# Side-chain preferences of a minibinder against an archaeal integrase

A glycine, flanked in sequence by two phenylalanines, lay in a helix at the center of the binding site on the site-specific integrase of a Marine Group I thaumarchaeote. Hydrophobic residues surrounded it, bordered by lysines and arginines.

Target sequence, possibly a single domain: MGKNTMNTGFSDEDWLNKLERKSNSSRTRTVAKTSLKTFDLFCQNQGLSREEVIKQYHIWYNPKPNPDELVRPDMESICLSLDRFVDFMTKEHEIDGQLIKKKSFKPIVVYFGFVKSYLRICHKIKISIDDIKDFVTFPTQRKKAR

Starting minibinder, 76 residues: MSERDKEIVEYIKERIKAFAEADDDEEAIKIFLRMFFDDDEEDLREEALKQWRKEKKKYKKKKKKKKKKKKKKKKK

Folding the sequences together gives this model.
Amino acid sequence: MGKNTMNTGFSDEDWLNKLERKSNSSRTRTVAKTSLKTFDLFCQNQGLSREEVIKQYHIWYNPKPNPDELVRPDMESICLSLDRFVDFMTKEHEIDGQLIKKKSFKPIVVYFGFVKSYLRICHKIKISIDDIKDFVTFPTQRKKAR
Amino acid sequence: MSERDKEIVEYIKERIKAFAEADDDEEAIKIFLRMFFDDDEEDLREEALKQWRKEKKKYKKKKKKKKKKKKKKKKK
């Protein structure tokens, strides 16, 4: 749950319930939950909580005014962090003594999509497709095409 | 469909192709497209889904050709 809400009661569960109602799909809810857990593992691998990572995204999204320069969100920094999340998913990790297996192409793009949606809905951080195209590289399955 | 919409679909075309070449149903690609595109981008979602169907048809045709080539090689 993001800290942008002033104790409104908008939890992960509230977000998951909204997704399920909107999609009329329990599968969507299940995949969304897994996406957030995977993002938490990415944050944990950096020694951070999800809240700490998103706080940094807010700092980048809301830069301090600078009278000498045009001030705008640092979308590059946010997207490069999300690019590292994509990279995290392509590799094996050991976290708390458990092997976290690498993901194939499909889960990676799906989990990224849900995290993008979560950031927009729960934290009001909107990441455009143009920013993603510029800074995020998804794996391909060219050699796994059968 | 605008030139920007075509560029966006082209950008994700390799991901769409990957979904089409998996043994997954149409629901899998719909889940991705629902989350990747915002609620007000229905035209983009529909165009991406059309692209997925094209890639699925292409994949089935390629698979049929490889099966036929494999059978011909095995026969000799």
């Amino acid at each position: 749950m993001g800290k942008n809400t002033m104790n409104t009661g908008f939890s992960d569960e509230d977000w998951l319930n909204k997704l399920e109602r909107k999609s009329n799909s329990s599968r969507t809810r299940t995949v969304a939950k897994t996406s957030l857990k995977t993002f938490d593992l990415f944050c944990q691998n950096q020694g951070l909580s999800r809240e700490e990572v998103i706080k940094q995204y807010h700092i980048w999204y809301n830069p301090k005014p600078n009278p000498d320069e045009l001030v705008r969100p640092d979308m590059e920094s946010i997207c490069l962090s999300l690019d590292r999340f994509v990279d995290f998913m392509t590799k094996e990790h050991e976290i708390d003594g458990q092997l976290i297996k690498k993901k194939s192409f499909k889960p990676i793009v799906v989990y990224f999509g849900f995290v993008k949606s979560y950031l927009r809905i729960c934290h009001k951080i909107k990441i455009s497709i143009d920013d993603i195209k510029d800074f995020v590289t998804f794996p391909t399955q060219r050699k796994k095409a059968r | 469909m605008s030139e920007r919409d075509k560029e966006i679909v082209e950008y994700i075309k390799e991901r769409i192709k990957a979904f089409a070449e998996a043994d997954d149903d149409e629901e899998a690609i719909k889940i991705f497209l629902r989350m990747f595109f915002d609620d007000d981008e229905e035209d983009l979602r529909e165009e991406a889904l059309k692209q997925w169907r094209k890639e699925k048809k292409k994949y089935k045709k390629k698979k049929k050709k490889k099966k036929k080539k494999k059978k011909k090689k095995k026969k000799k």

All structures and effects on binding were predicted by computation, and none was measured. In each round, a script mutated the baseline, meaning the best design so far.

## Helix 2 and the hydrophobic center

In round 1, M35L in binder helix 2 ranked lower than the starting design. Methionine had rested against target L19, G113 and F114. The leucine variant could not be placed reliably, so its contacts offered no explanation.

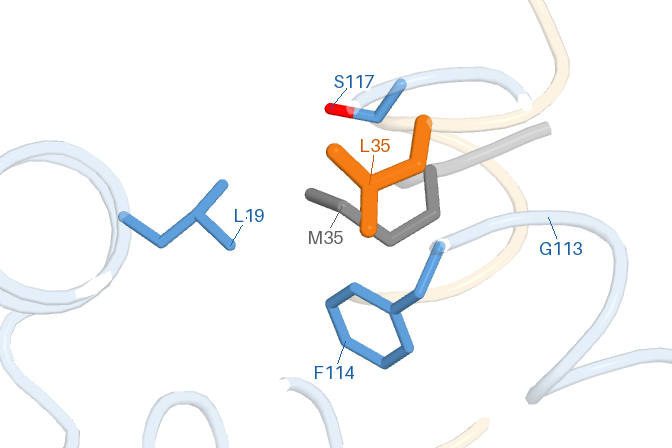
M35L, with the old side chain in gray, the new one in orange, and target L19, G113, F114 and S117 in blue. The close-ups each come from a single predicted structure, whose polar contacts are dashed; only those that persist from model to model count as bonds in the text.

At the adjacent position, F36W was predicted to improve binding greatly. Phenylalanine had touched target I129 and made a backbone hydrogen bond to K116. Tryptophan kept that bond, packed against target F112, G113, I132 and F138, and hydrogen-bonded to the backbone of V109. The larger ring probably filled space beside the glycine while supplying an NH donor that phenylalanine lacks. F36W entered the baseline.

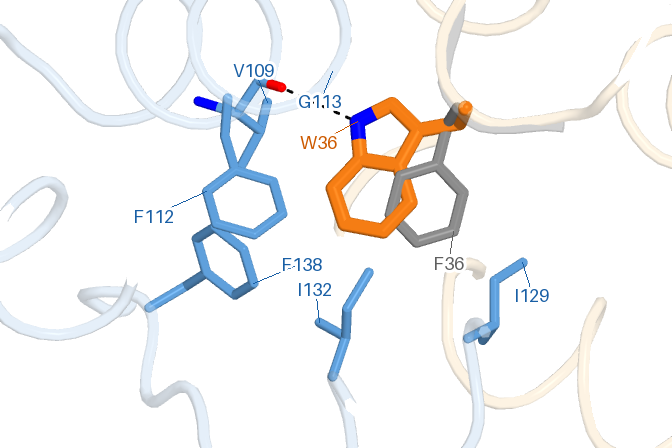
F36W among target V109, F112, G113, I129, I132 and F138.

## The flanks of the site

Computed binding went down with Y11F in binder helix 1. Both rings lay against target I129 and K133, but the binder lost contacts elsewhere with target R27 and V110 while gaining one with Q141. The local packing did not reveal why the hydroxyl mattered.

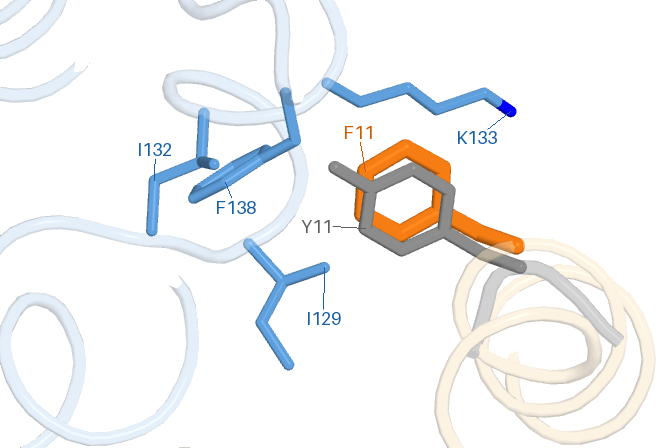
Y11F beside target I129, I132, K133 and F138.

The helix 2 double mutation R34D/M35F was disfavored by the calculation. Arginine had packed against target S23 and hydrogen-bonded to T28, whereas aspartate only grazed K22. Phenylalanine retained target L19 and F114, exchanging G113 for T28 and S117. The effects of the two mutations could not be separated.

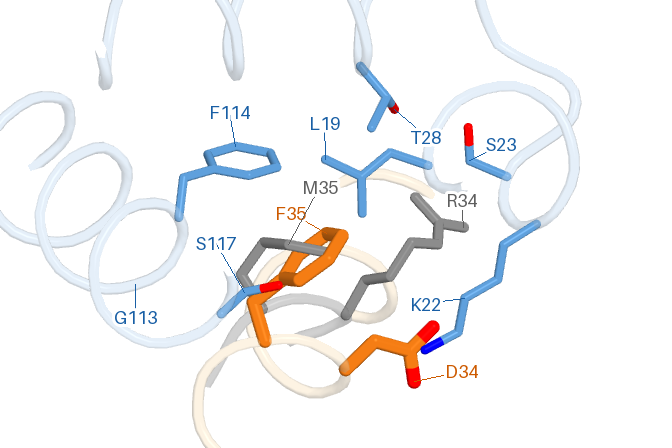
R34D/M35F with target L19, K22, S23, T28, G113, F114 and S117.

R34Q, tested alone, ranked lower than the baseline. Glutamine gave up the contacts with target S23 and T28 and scarcely reached K22 and R120. The binder shifted, and its helix 1 lost packing against target F105, K106 and F138. Arginine's reach and hydrogen bond may have helped to orient the binder.

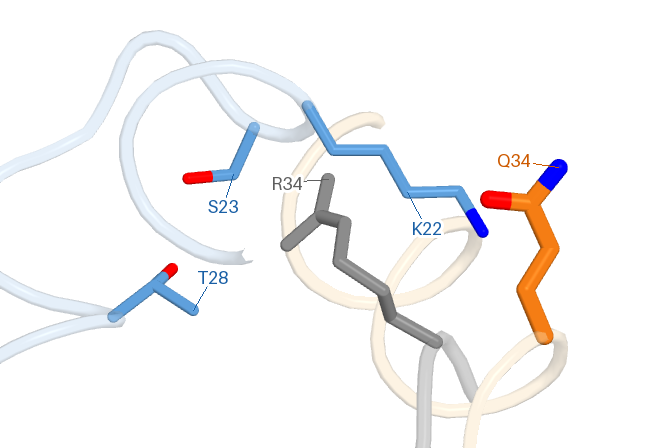
R34Q near target K22, S23 and T28.

In the loop between binder helices 1 and 2, D25Y was expected to reduce affinity. A salt bridge to target R27 gave way to a marginal contact, and binder I31 also lost its packing against that arginine. A negative charge apparently suited this basic edge better than an aromatic ring.

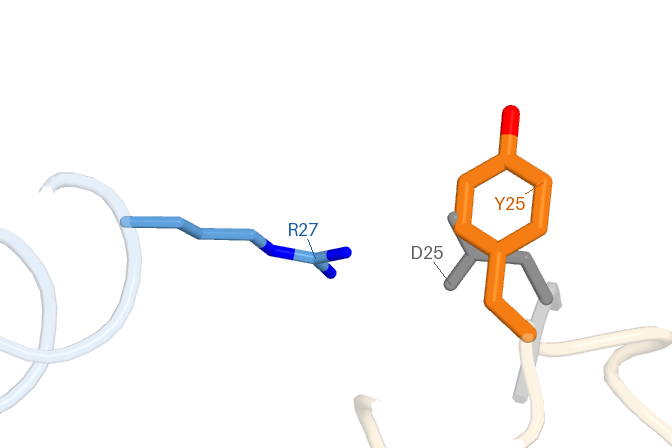
D25Y next to target R27.

## The surface around target G113

With W36V, computed binding fell sharply. Tryptophan had spanned target F112, G113, I132 and F138, and no dependable bound structure emerged for valine. Its short, branched side chain presumably could neither fill that space nor replace the hydrogen bond to target V109.

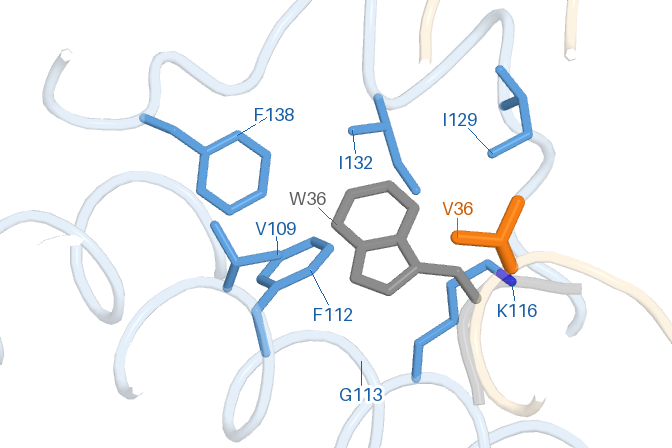
W36V with target V109, F112, G113, K116, I129, I132 and F138.

Round 8 repeated M35L, now alongside binder W36, and the calculation strongly disfavored it. Leucine kept target F114 and reached S117 but lost L19 and G113. The binder moved, separating its I8 from target I129 and its R15 from target F105 and F138. Branched leucine may have fitted this surface less easily than flexible methionine.

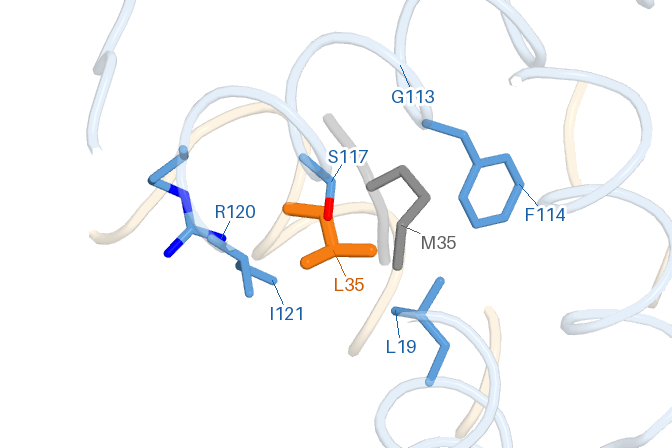
M35L near target L19, G113, F114, S117, R120 and I121.

M35N ranked higher and was carried forward. Asparagine lost target L19 but stayed against G113 and F114, and its backbone hydrogen-bonded to K116. Elsewhere, contacts formed with target S23 and K126 while others with S25 and R27 disappeared. A more compact side chain may have let helix 2 settle more comfortably over the glycine.

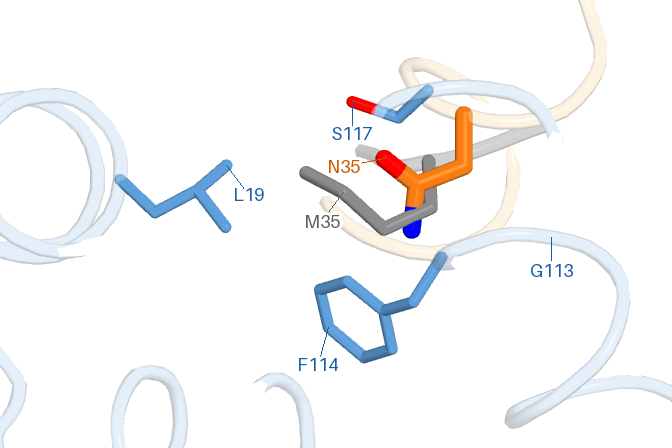
M35N beside target L19, G113, F114 and S117.

## Contacting and free positions along the helices

R15A, in binder helix 1, was predicted to impair binding. Arginine had lain across target F105, V109 and F138, of which alanine reached only F105. Binder N35 also lost its backbone hydrogen bond, although new contacts appeared with target I132 and R120. The long arginine side chain seemed to serve as a packing surface here, despite its charge.

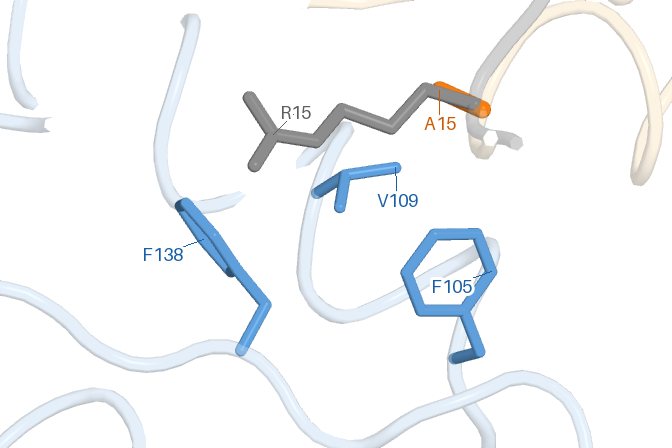
R15A with target F105, V109 and F138.

Near the binder's N terminus, E3K left computed binding essentially unchanged and was not retained. Neither residue made persistent contact with the target, consistent with the tolerance of a charge reversal.

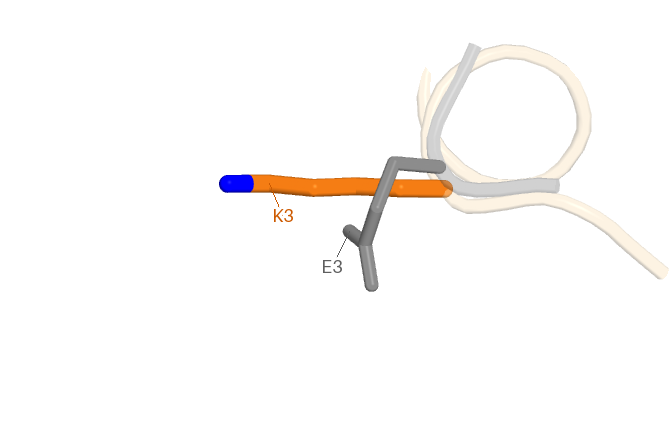
E3K, with no target residue close enough to be drawn.

The pair N35A/K50R was favored by the calculation and became the baseline. Alanine preserved the packing against target G113 and F114 without the backbone bond to K116, while position 50 in binder helix 3 had no stable contact before or after. The binder shifted, engaging target S25 and R27 through its D25 and E27, while its E14 lost target T140 and Q141 and its A22 loosened from K106. A close fit of alanine against glycine was a plausible cause, but neither mutation was tested alone.

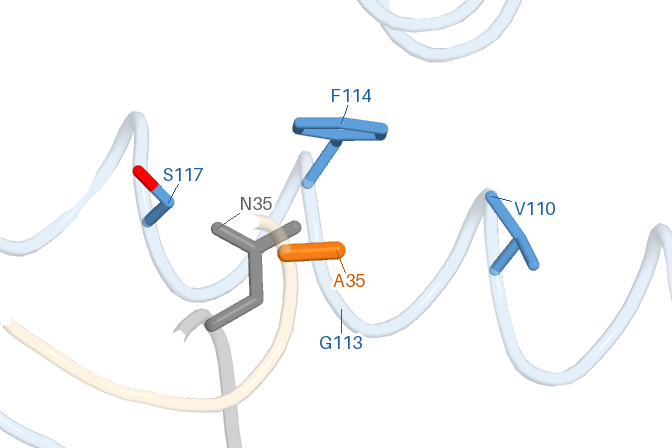
N35A opposite target V110, G113, F114 and S117.

A28E in helix 2 ranked about level with the baseline and was not adopted. Alanine had only brushed target R27, whereas glutamate formed a salt bridge with it. The cost of desolvating the charges may have offset their attraction.

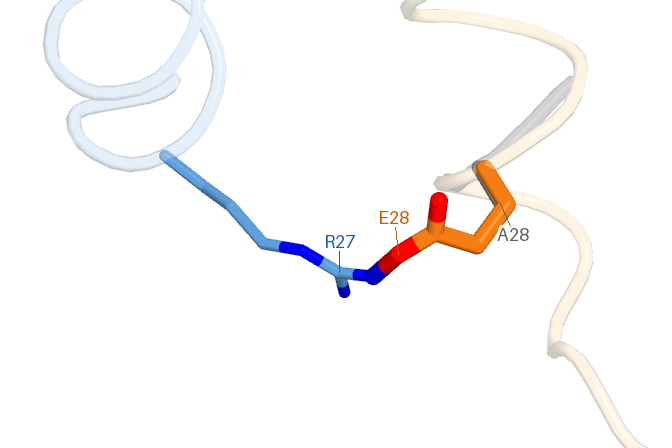
A28E beside target R27.

No appreciable change in affinity was expected from E14K in helix 1, and the baseline stood. In this binding orientation, neither glutamate nor lysine engaged the target consistently.

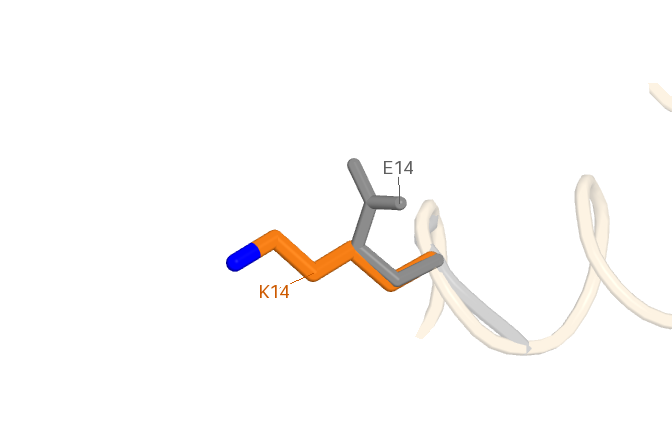
E14K, with no target residue within drawing range.

F19N, farther along helix 1, was predicted to impair binding severely. Phenylalanine had packed against target K106 and V110, but asparagine made only a glancing contact with K106. The small polar amide probably could not replace a ring covering the valine and the lysine's hydrocarbon stem.

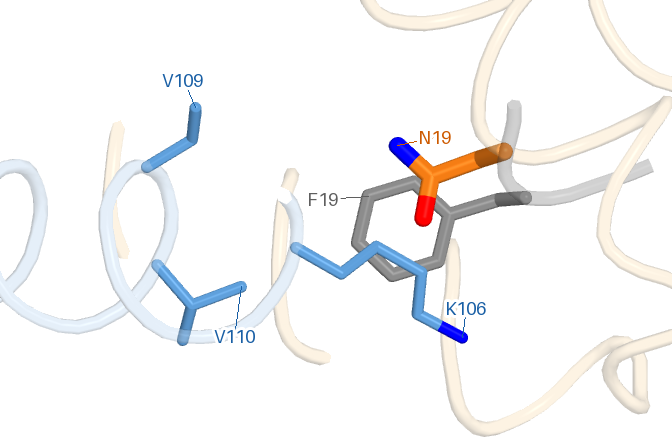
F19N with target K106, V109 and V110.

The calculation was indifferent to K66L in the binder's lysine-rich helix 3, and the mutation was not kept. Neither side chain held a lasting contact with the target, so the added hydrophobic surface apparently went unused.

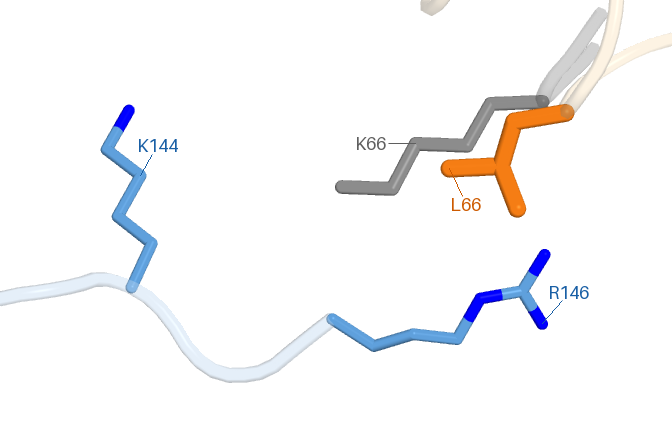
K66L with target K144 and R146.

## The loops and the basic rim

E41H, in the loop after binder helix 2, ranked far lower. Neither residue contacted the target steadily, yet binder R15 lost its packing against target F105, V109 and F138, while binder W36 gained packing against V109. An indirect effect was possible, but the contacts at position 41 did not explain the result.

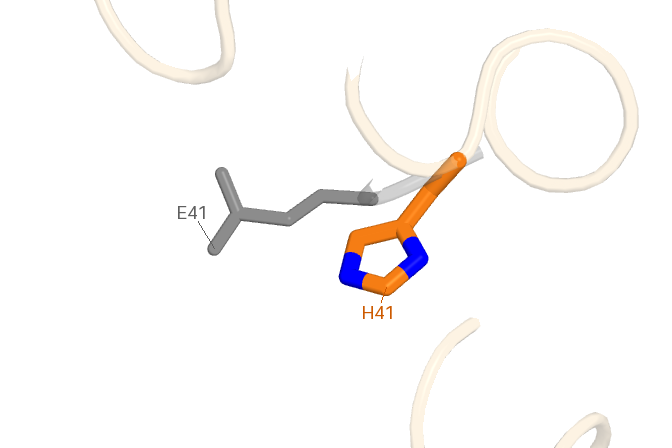
E41H, with no target residue near enough to appear.

F19L was expected to reduce affinity. Leucine maintained packing against target K106 but lost V110, and the salt bridge to K106 passed from binder D24 to D23. The penalty was smaller than with asparagine, suggesting that both hydrophobicity and the reach of the ring mattered.

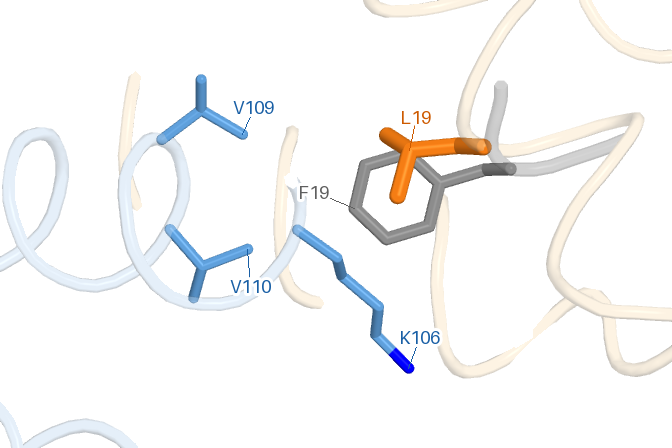
F19L beside target K106, V109 and V110.

Computed binding stayed about the same with A22D, in the loop after binder helix 1, and the mutation was not carried forward. Aspartate turned a faint contact with target K106 into a salt bridge. Binder D24 already paired with that lysine in the baseline, so a second acid may have added little.

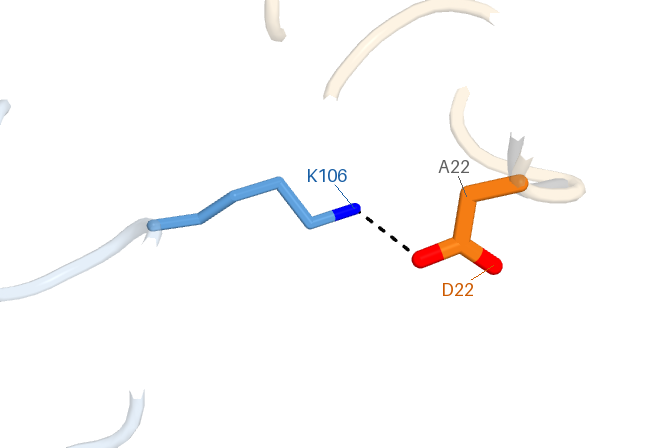
A22D next to target K106.

## The interface as a whole

The best design came from round 12 and carried M35A/F36W/K50R relative to the start. It ranked far higher than the starting design, and its interface was predicted with confidence.

Final sequence: MSERDKEIVEYIKERIKAFAEADDDEEAIKIFLRAWFDDDEEDLREEALRQWRKEKKKYKKKKKKKKKKKKKKKKK

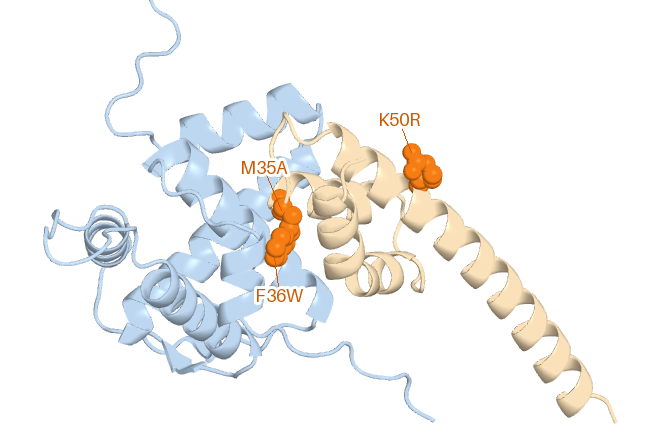
The final complex, with the target in pale blue, the binder in pale orange and the side chains of M35A/F36W/K50R as orange spheres.

At the center of the site, the predictions favored a large residue beside a small one. Tryptophan at binder position 36 packed around target G113 and hydrogen-bonded to the V109 backbone, while compact asparagine or alanine at position 35 sat against target G113 and F114. Helix 1 was best served by tyrosine at 11, the long arginine at 15 and phenylalanine at 19. At the edge, the calculation preferred binder R34 against target S23 and T28, and acidic D25 opposite target R27.

The predictions disfavored leucine at binder position 35, smaller side chains at 15, 19, 34 or 36, and histidine in place of E41. Extra salt bridges from positions 22 and 28 brought no computed gain, so they pointed toward a close fit at the hydrophobic center, with the existing rim contacts preserved.